The target is a Shewanella protein containing a solute-binding protein family 3/N-terminal domain: MSVSITHAEPFYVDAIEYPPYLIQQQTDRGEAFAKLSQAMTSSGFEVTANFLSSARVHKKLVNQDWCASFVPPFETKKNHKLVPLYDDILELKLHRLVQPSQFTGDKIEGKRIAQLRMMQPAGVIKQFSDNGAKLFNVESIQQGTYLLIKKRVDYVYADLHSITYAANQLGFPLEQIQSSTTVFRRFPIGVWINTSCPLSQKILNHLDSKGFKAL

The starting binder is a nanobody of 125 residues: EVQLVESGGGLVQPGGSLRLSCAASGFIIEDYNMAWFRQAPGKEREGVSGIQVFDGRTYYADSVKGRFTISSDNAKNTVYLQMNSLRPEDTAVYYCARGFGGLSSELDPDDIDYWGKGTLVTVSS

At the site, the binder's CDR1 loop meets a target helix bearing Gln143, Tyr146 and Leu147, along with nearby Arg152. CDR2 reaches from that helix to target Glu17 and Gln25, while CDR3 covers target Arg56, Arg117 and Glu139. Both chains are numbered sequentially, without an antibody numbering scheme. All structures and binding effects here are computed and would need testing by experiment. Each variant is compared with the template, the best design so far.

Changing binder Tyr32 to Arg and Thr58 to Ile is predicted to leave the binder about as good as the template. Tyr32 rests against target Phe136, whereas arginine only grazes target Gln143. Position 58 brushes target Gln25 either way. Binder Asp110 also loses its salt bridge to target Lys59, so neither this bridge nor the aromatic contact appears essential. The template is kept.

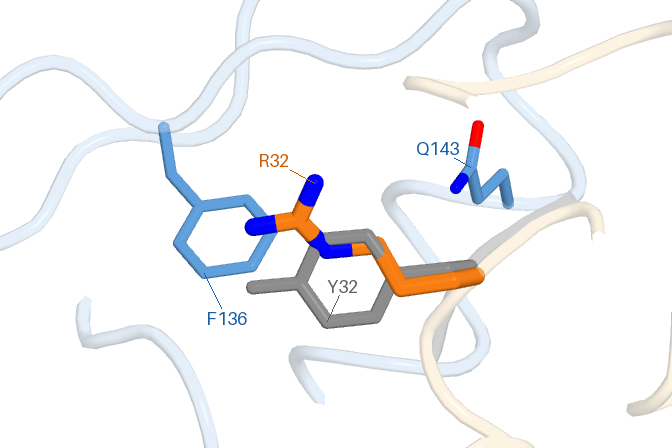
Binder Tyr32 to Arg, with the old side chain in gray, the new one in orange, and target Phe136 and Gln143 in blue. These views use one predicted model apiece and draw its polar contacts as dashes; some don't hold up in repeat predictions, and the text doesn't count them.

When introduced into the binder, Thr58 to Leu and Asp111 to Phe greatly impair predicted binding. Asp111 hydrogen-bonds to target Ser53 and forms salt bridges with target Arg56 and Arg117. Phenylalanine can do neither, a plausible cause of the loss, although the variant gives no reliable complex and Leu58 may contribute. Both substitutions are dropped.

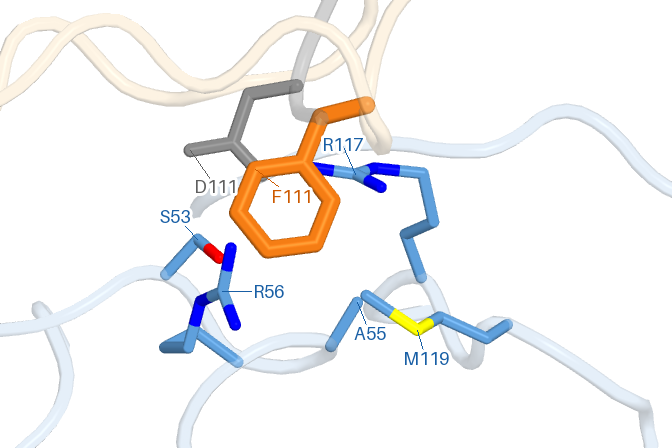
Binder Asp111 to Phe, beside target Ser53, Arg56 and Arg117.

Binder Asp31 to Val probably brings a large loss in affinity, according to the prediction. The aspartate pairs with target Arg152, lies against target Leu147 and hydrogen-bonds through its backbone to target Gln143. With valine, the binder cannot be placed with confidence, suggesting that a hydrophobic side chain cannot stand in for this carboxylate. Asp31 stays.

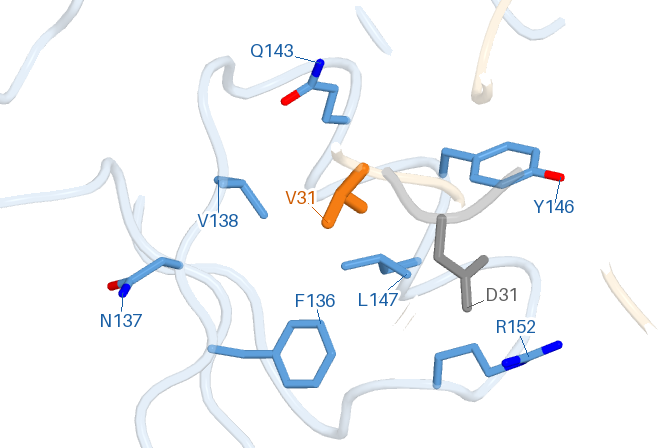
Binder Asp31 to Val, among target residues including Gln143, Leu147 and Arg152.

For binder Gln52 to Arg together with Arg57 to Ser, the computed consequence is weaker binding. Gln52 scarcely reaches target Ser140, while Arg57 forms a salt bridge with target Glu17 and a hydrogen bond with target Gln25. The variant's binding mode is uncertain, and either adding one arginine or removing the other could be responsible. Neither substitution is kept.

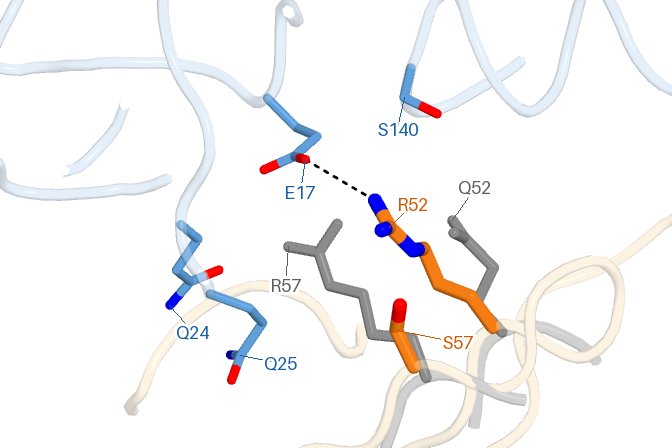
Binder Arg57 to Ser and Gln52 to Arg, with target Glu17, Gln24, Gln25 and Ser140.

If binder Asp111 to Tyr is applied alone, binding is expected to fall sharply. No dependable complex emerges. Tyrosine offers a hydroxyl but, like phenylalanine, is bulky and uncharged, so the space by target Arg56 and Arg117 seems to suit a small acid. The template retains Asp111.

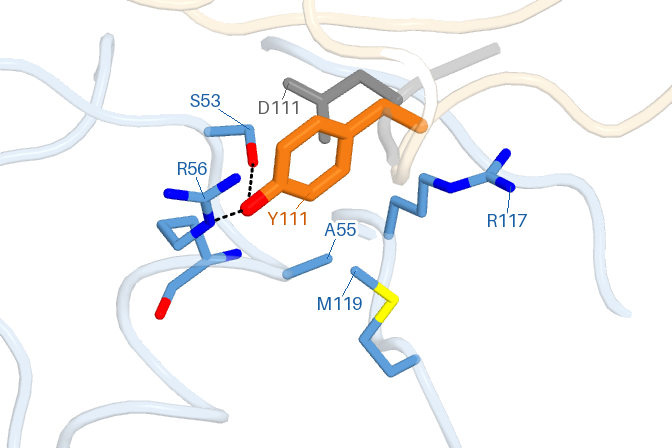
Binder Asp111 to Tyr, beside target Ser53, Arg56 and Arg117.

Here binder Asp31 to Ser and Asp108 to Glu lower predicted binding greatly. Serine removes the charge facing target Arg152, while glutamate lengthens the acid paired with target Arg56. The variant has no trustworthy bound structure. The earlier valine result casts suspicion on position 31, but the two effects cannot be separated, and both substitutions are discarded.

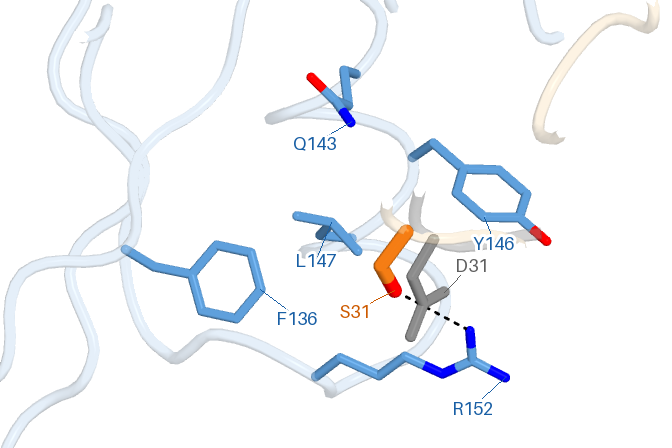
Binder Asp31 to Ser, near target Gln143, Leu147 and Arg152.

Against the template, binder Phe54 to His and Arg57 to Tyr are predicted to give a far poorer design. Phe54 packs against target Gln142, Gln143, Tyr146 and Leu170, a surface that the smaller, more polar histidine may cover less well. Tyrosine, meanwhile, cannot keep the salt bridge to target Glu17. With no convincing complex to distinguish these explanations, the cause remains open. The template stands.

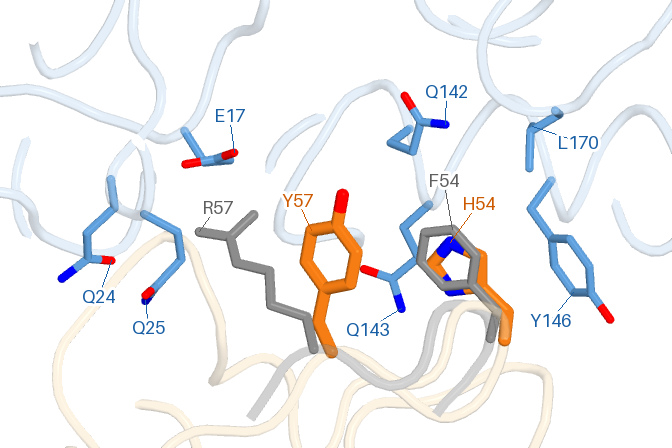
Binder Phe54 to His and Arg57 to Tyr, with target residues including Glu17, Gln25, Gln142 and Tyr146.

Introduced together, binder Thr58 to Leu and Gly101 to Tyr severely impair modelled binding. The original residues make only glancing contact, with target Gln25 and Glu139 respectively, and the variant cannot be positioned reliably. Lost contacts explain little. CDR3 may need glycine's small size or flexibility, but Leu58 has now appeared in two poor variants. Neither substitution goes forward.

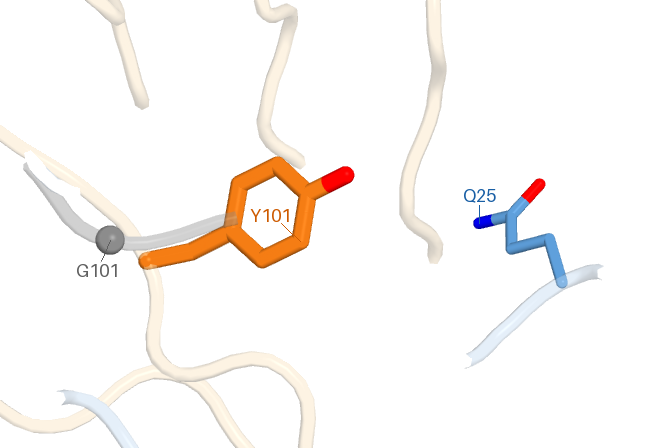
Binder Gly101 to Tyr, shown with target Gln25.

The prediction for binder Asn33 to His and Phe100 to Asp is a probable gain in affinity. Phe100 lies against target Arg117, Asn137, Val138 and Glu139. Aspartate stays against Arg117, adds a salt bridge and a backbone hydrogen bond to it, and hydrogen-bonds to Asn137. His33 packs against target Glu139, which asparagine hardly reached, and binder Gly101 gains a backbone hydrogen bond to target Gln143. Polar partners seem to suit this patch, though neither substitution can be credited alone. This variant becomes the template.

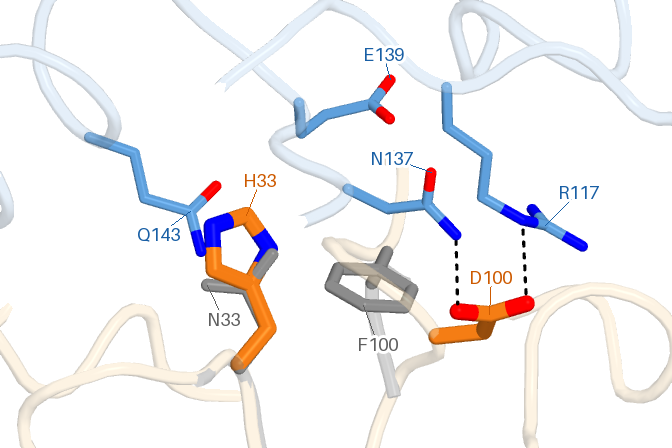
Binder Phe100 to Asp and Asn33 to His, with the old binder overlaid on the new pose beside target Arg117, Asn137, Glu139 and Gln143.

With binder Asp55 to Asn and Leu103 to Ile, the computed result is that binding improves. Position 55 has no persistent target contact before or after, and isoleucine gives up leucine's faint touch on target Glu139. The contacts do not explain the gain. Both substitutions enter the template.

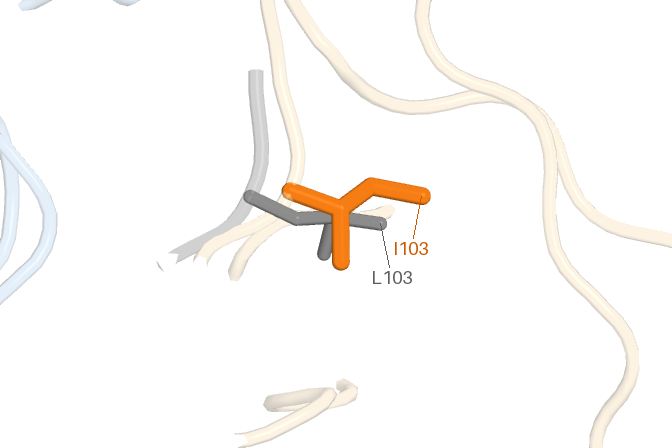
Binder Leu103 to Ile, with no target residue close enough to be drawn.

If binder Ile28 to Val and Asp31 to Glu are applied, binding is expected to drop steeply. Glutamate preserves the aspartate's contacts, including the salt bridge to target Arg152, and position 28 still only skims that arginine. Elsewhere, binder His33 loses its packing against target Glu139, and binder Asp111 comes close to that same acid. The longer side chain may shift the binder unfavorably, although Val28 could also matter. The template is unchanged.

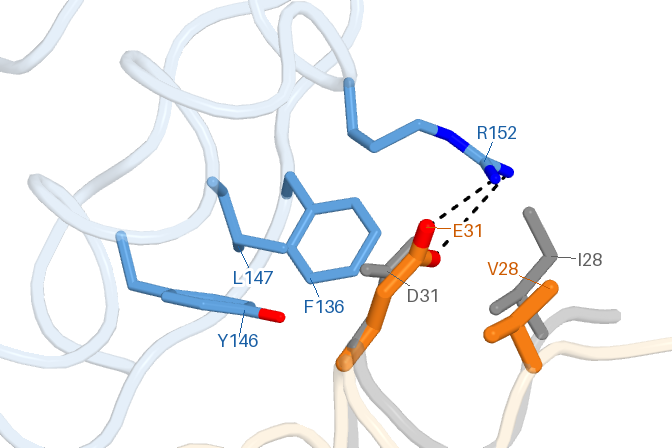
Binder Asp31 to Glu and Ile28 to Val, with target Phe136, Tyr146, Leu147 and Arg152.

Here binder Asp108 to Asn raises predicted binding. In the template, Asp108 forms a salt bridge with target Arg56. The neutral asparagine simply packs against that arginine, and binder Asp111 recovers the bridge to it seen in the starting design. The two acids may have been competing for one partner, which would explain why removing a charge helps. Asn108 joins the template.

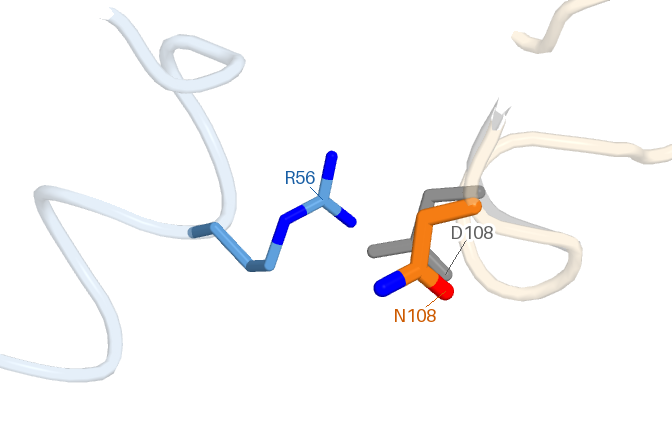
Binder Asp108 to Asn, beside target Arg56.

Changing binder Phe54 to Asn and Asp100 to Glu is predicted to leave a much poorer binder than the template. Asparagine removes the ring lying on the target helix, while glutamate may overreach the contacts that Asp100 makes with target Arg117 and Asn137. No reliable complex is obtained, and either substitution could be at fault. Both are set aside.

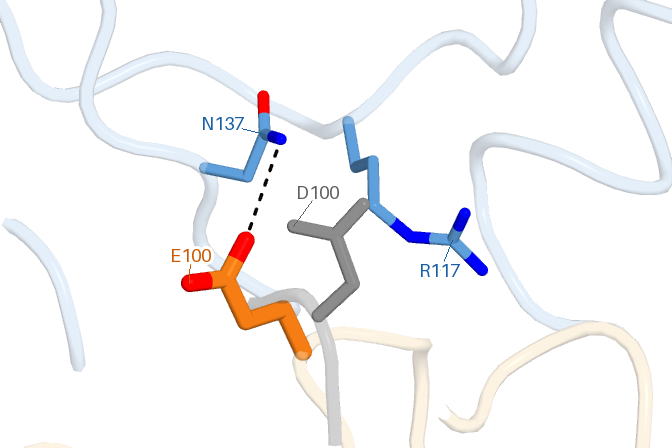
Binder Asp100 to Glu, beside target Arg117 and Asn137.

When introduced into the binder, Asp31 to Ser and Tyr32 to His strongly impair computed binding. They replace the partners of target Arg152 and Phe136, and the binder's placement becomes uncertain. Since Tyr32 was replaced earlier with little net effect, whereas every variant lacking Asp31 fares badly, serine is the likelier cause. The template is retained.

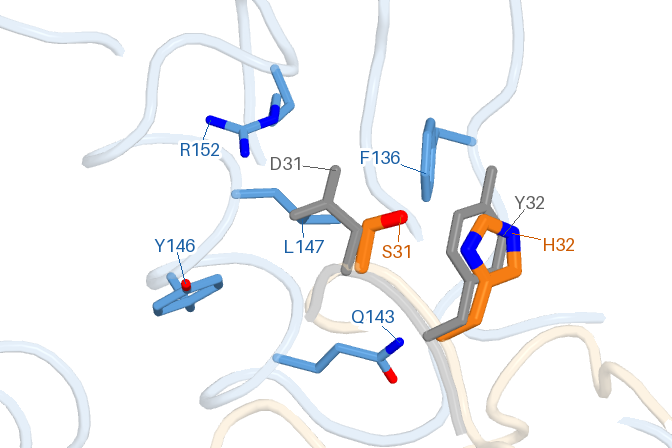
Binder Asp31 to Ser and Tyr32 to His, with the variant overlaid on the earlier design's pose near target Phe136, Gln143 and Arg152.

Binder Arg57 to Ser, on its own, probably makes no real difference to predicted affinity. The salt bridge to target Glu17 disappears and serine only brushes target Gln25, while binder Glu106 gains packing against target Leu52. The bridge therefore seems dispensable. This points to Gln52 to Arg as the cause of the earlier paired loss, although the template has since changed. Arg57 stays.

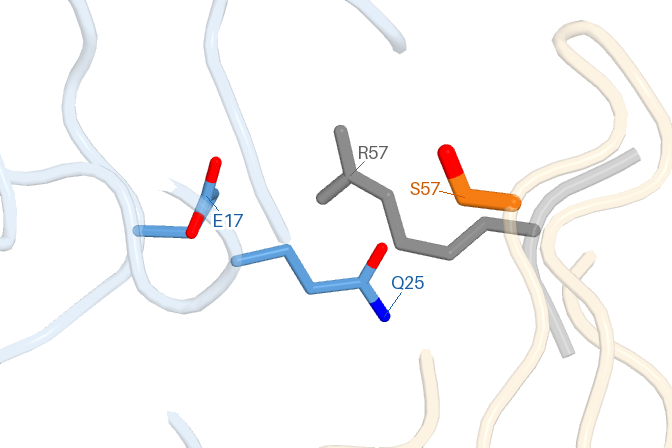
Binder Arg57 to Ser, with target Glu17 and Gln25.

For binder Asn55 to Gln with Arg57 to Tyr, the modelled consequence is that binding worsens. Either amide at position 55 just grazes target Gln142. Tyrosine loses the bridge to target Glu17 and hardly meets target Gln25, and binder Asp111 loses its bridge to target Arg56. Because serine gives up Glu17 without a net cost, tyrosine's bulk, the glutamine or the disturbance at Asp111 is a more plausible explanation. Neither substitution is adopted.

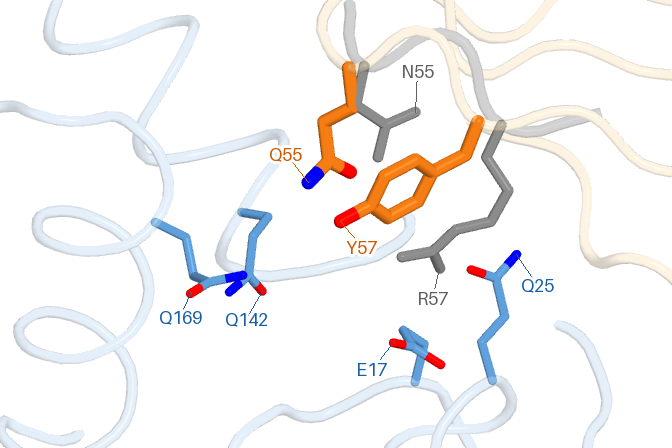
Binder Arg57 to Tyr and Asn55 to Gln, with target Glu17, Gln25, Gln142 and Gln169.

The best design overall carries Asn33 to His, Asp55 to Asn, Phe100 to Asp, Leu103 to Ile and Asp108 to Asn, and is predicted to bind far better than the starting nanobody.

Its sequence is: EVQLVESGGGLVQPGGSLRLSCAASGFIIEDYHMAWFRQAPGKEREGVSGIQVFNGRTYYADSVKGRFTISSDNAKNTVYLQMNSLRPEDTAVYYCARGDGGISSELNPDDIDYWGKGTLVTVSS

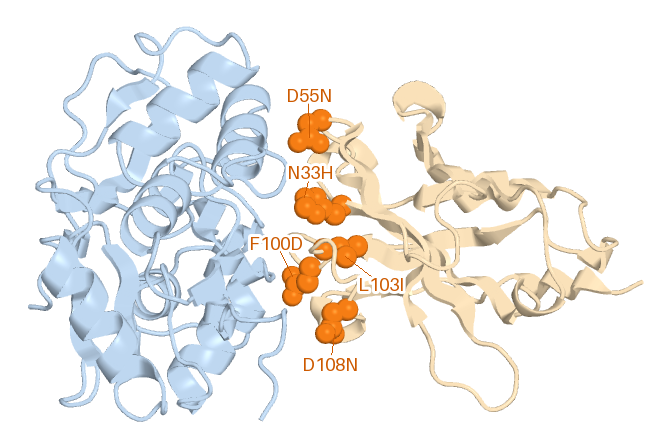
The whole final complex, with the target in pale blue, the binder in pale orange, and side chains that differ from the start as orange spheres.

Against this target, the predictions favor short acids facing its arginines: binder Asp31 at target Arg152, binder Asp100 at target Arg117, and binder Asp111 at target Arg56 and Arg117. Single substitutions support Asp31 and Asp111, while Asp100 shares its credit with binder His33, which rests on target Glu139. More negative charge is not always better, since binder position 108 does better as a neutral amide.

The favored designs also keep binder Phe54 against the target helix and glycine at binder position 101, and the best includes Asn55 and Ile103, though all this evidence comes from paired substitutions. The contacts of binder Tyr32 and Arg57 appear less important. The predictions argue most clearly against replacing binder Asp31 or putting an aromatic ring at position 111. More tentatively, they discourage lengthening the acids at binder positions 31 and 100, making position 54 polar, or introducing Arg52, Tyr57 or Leu58.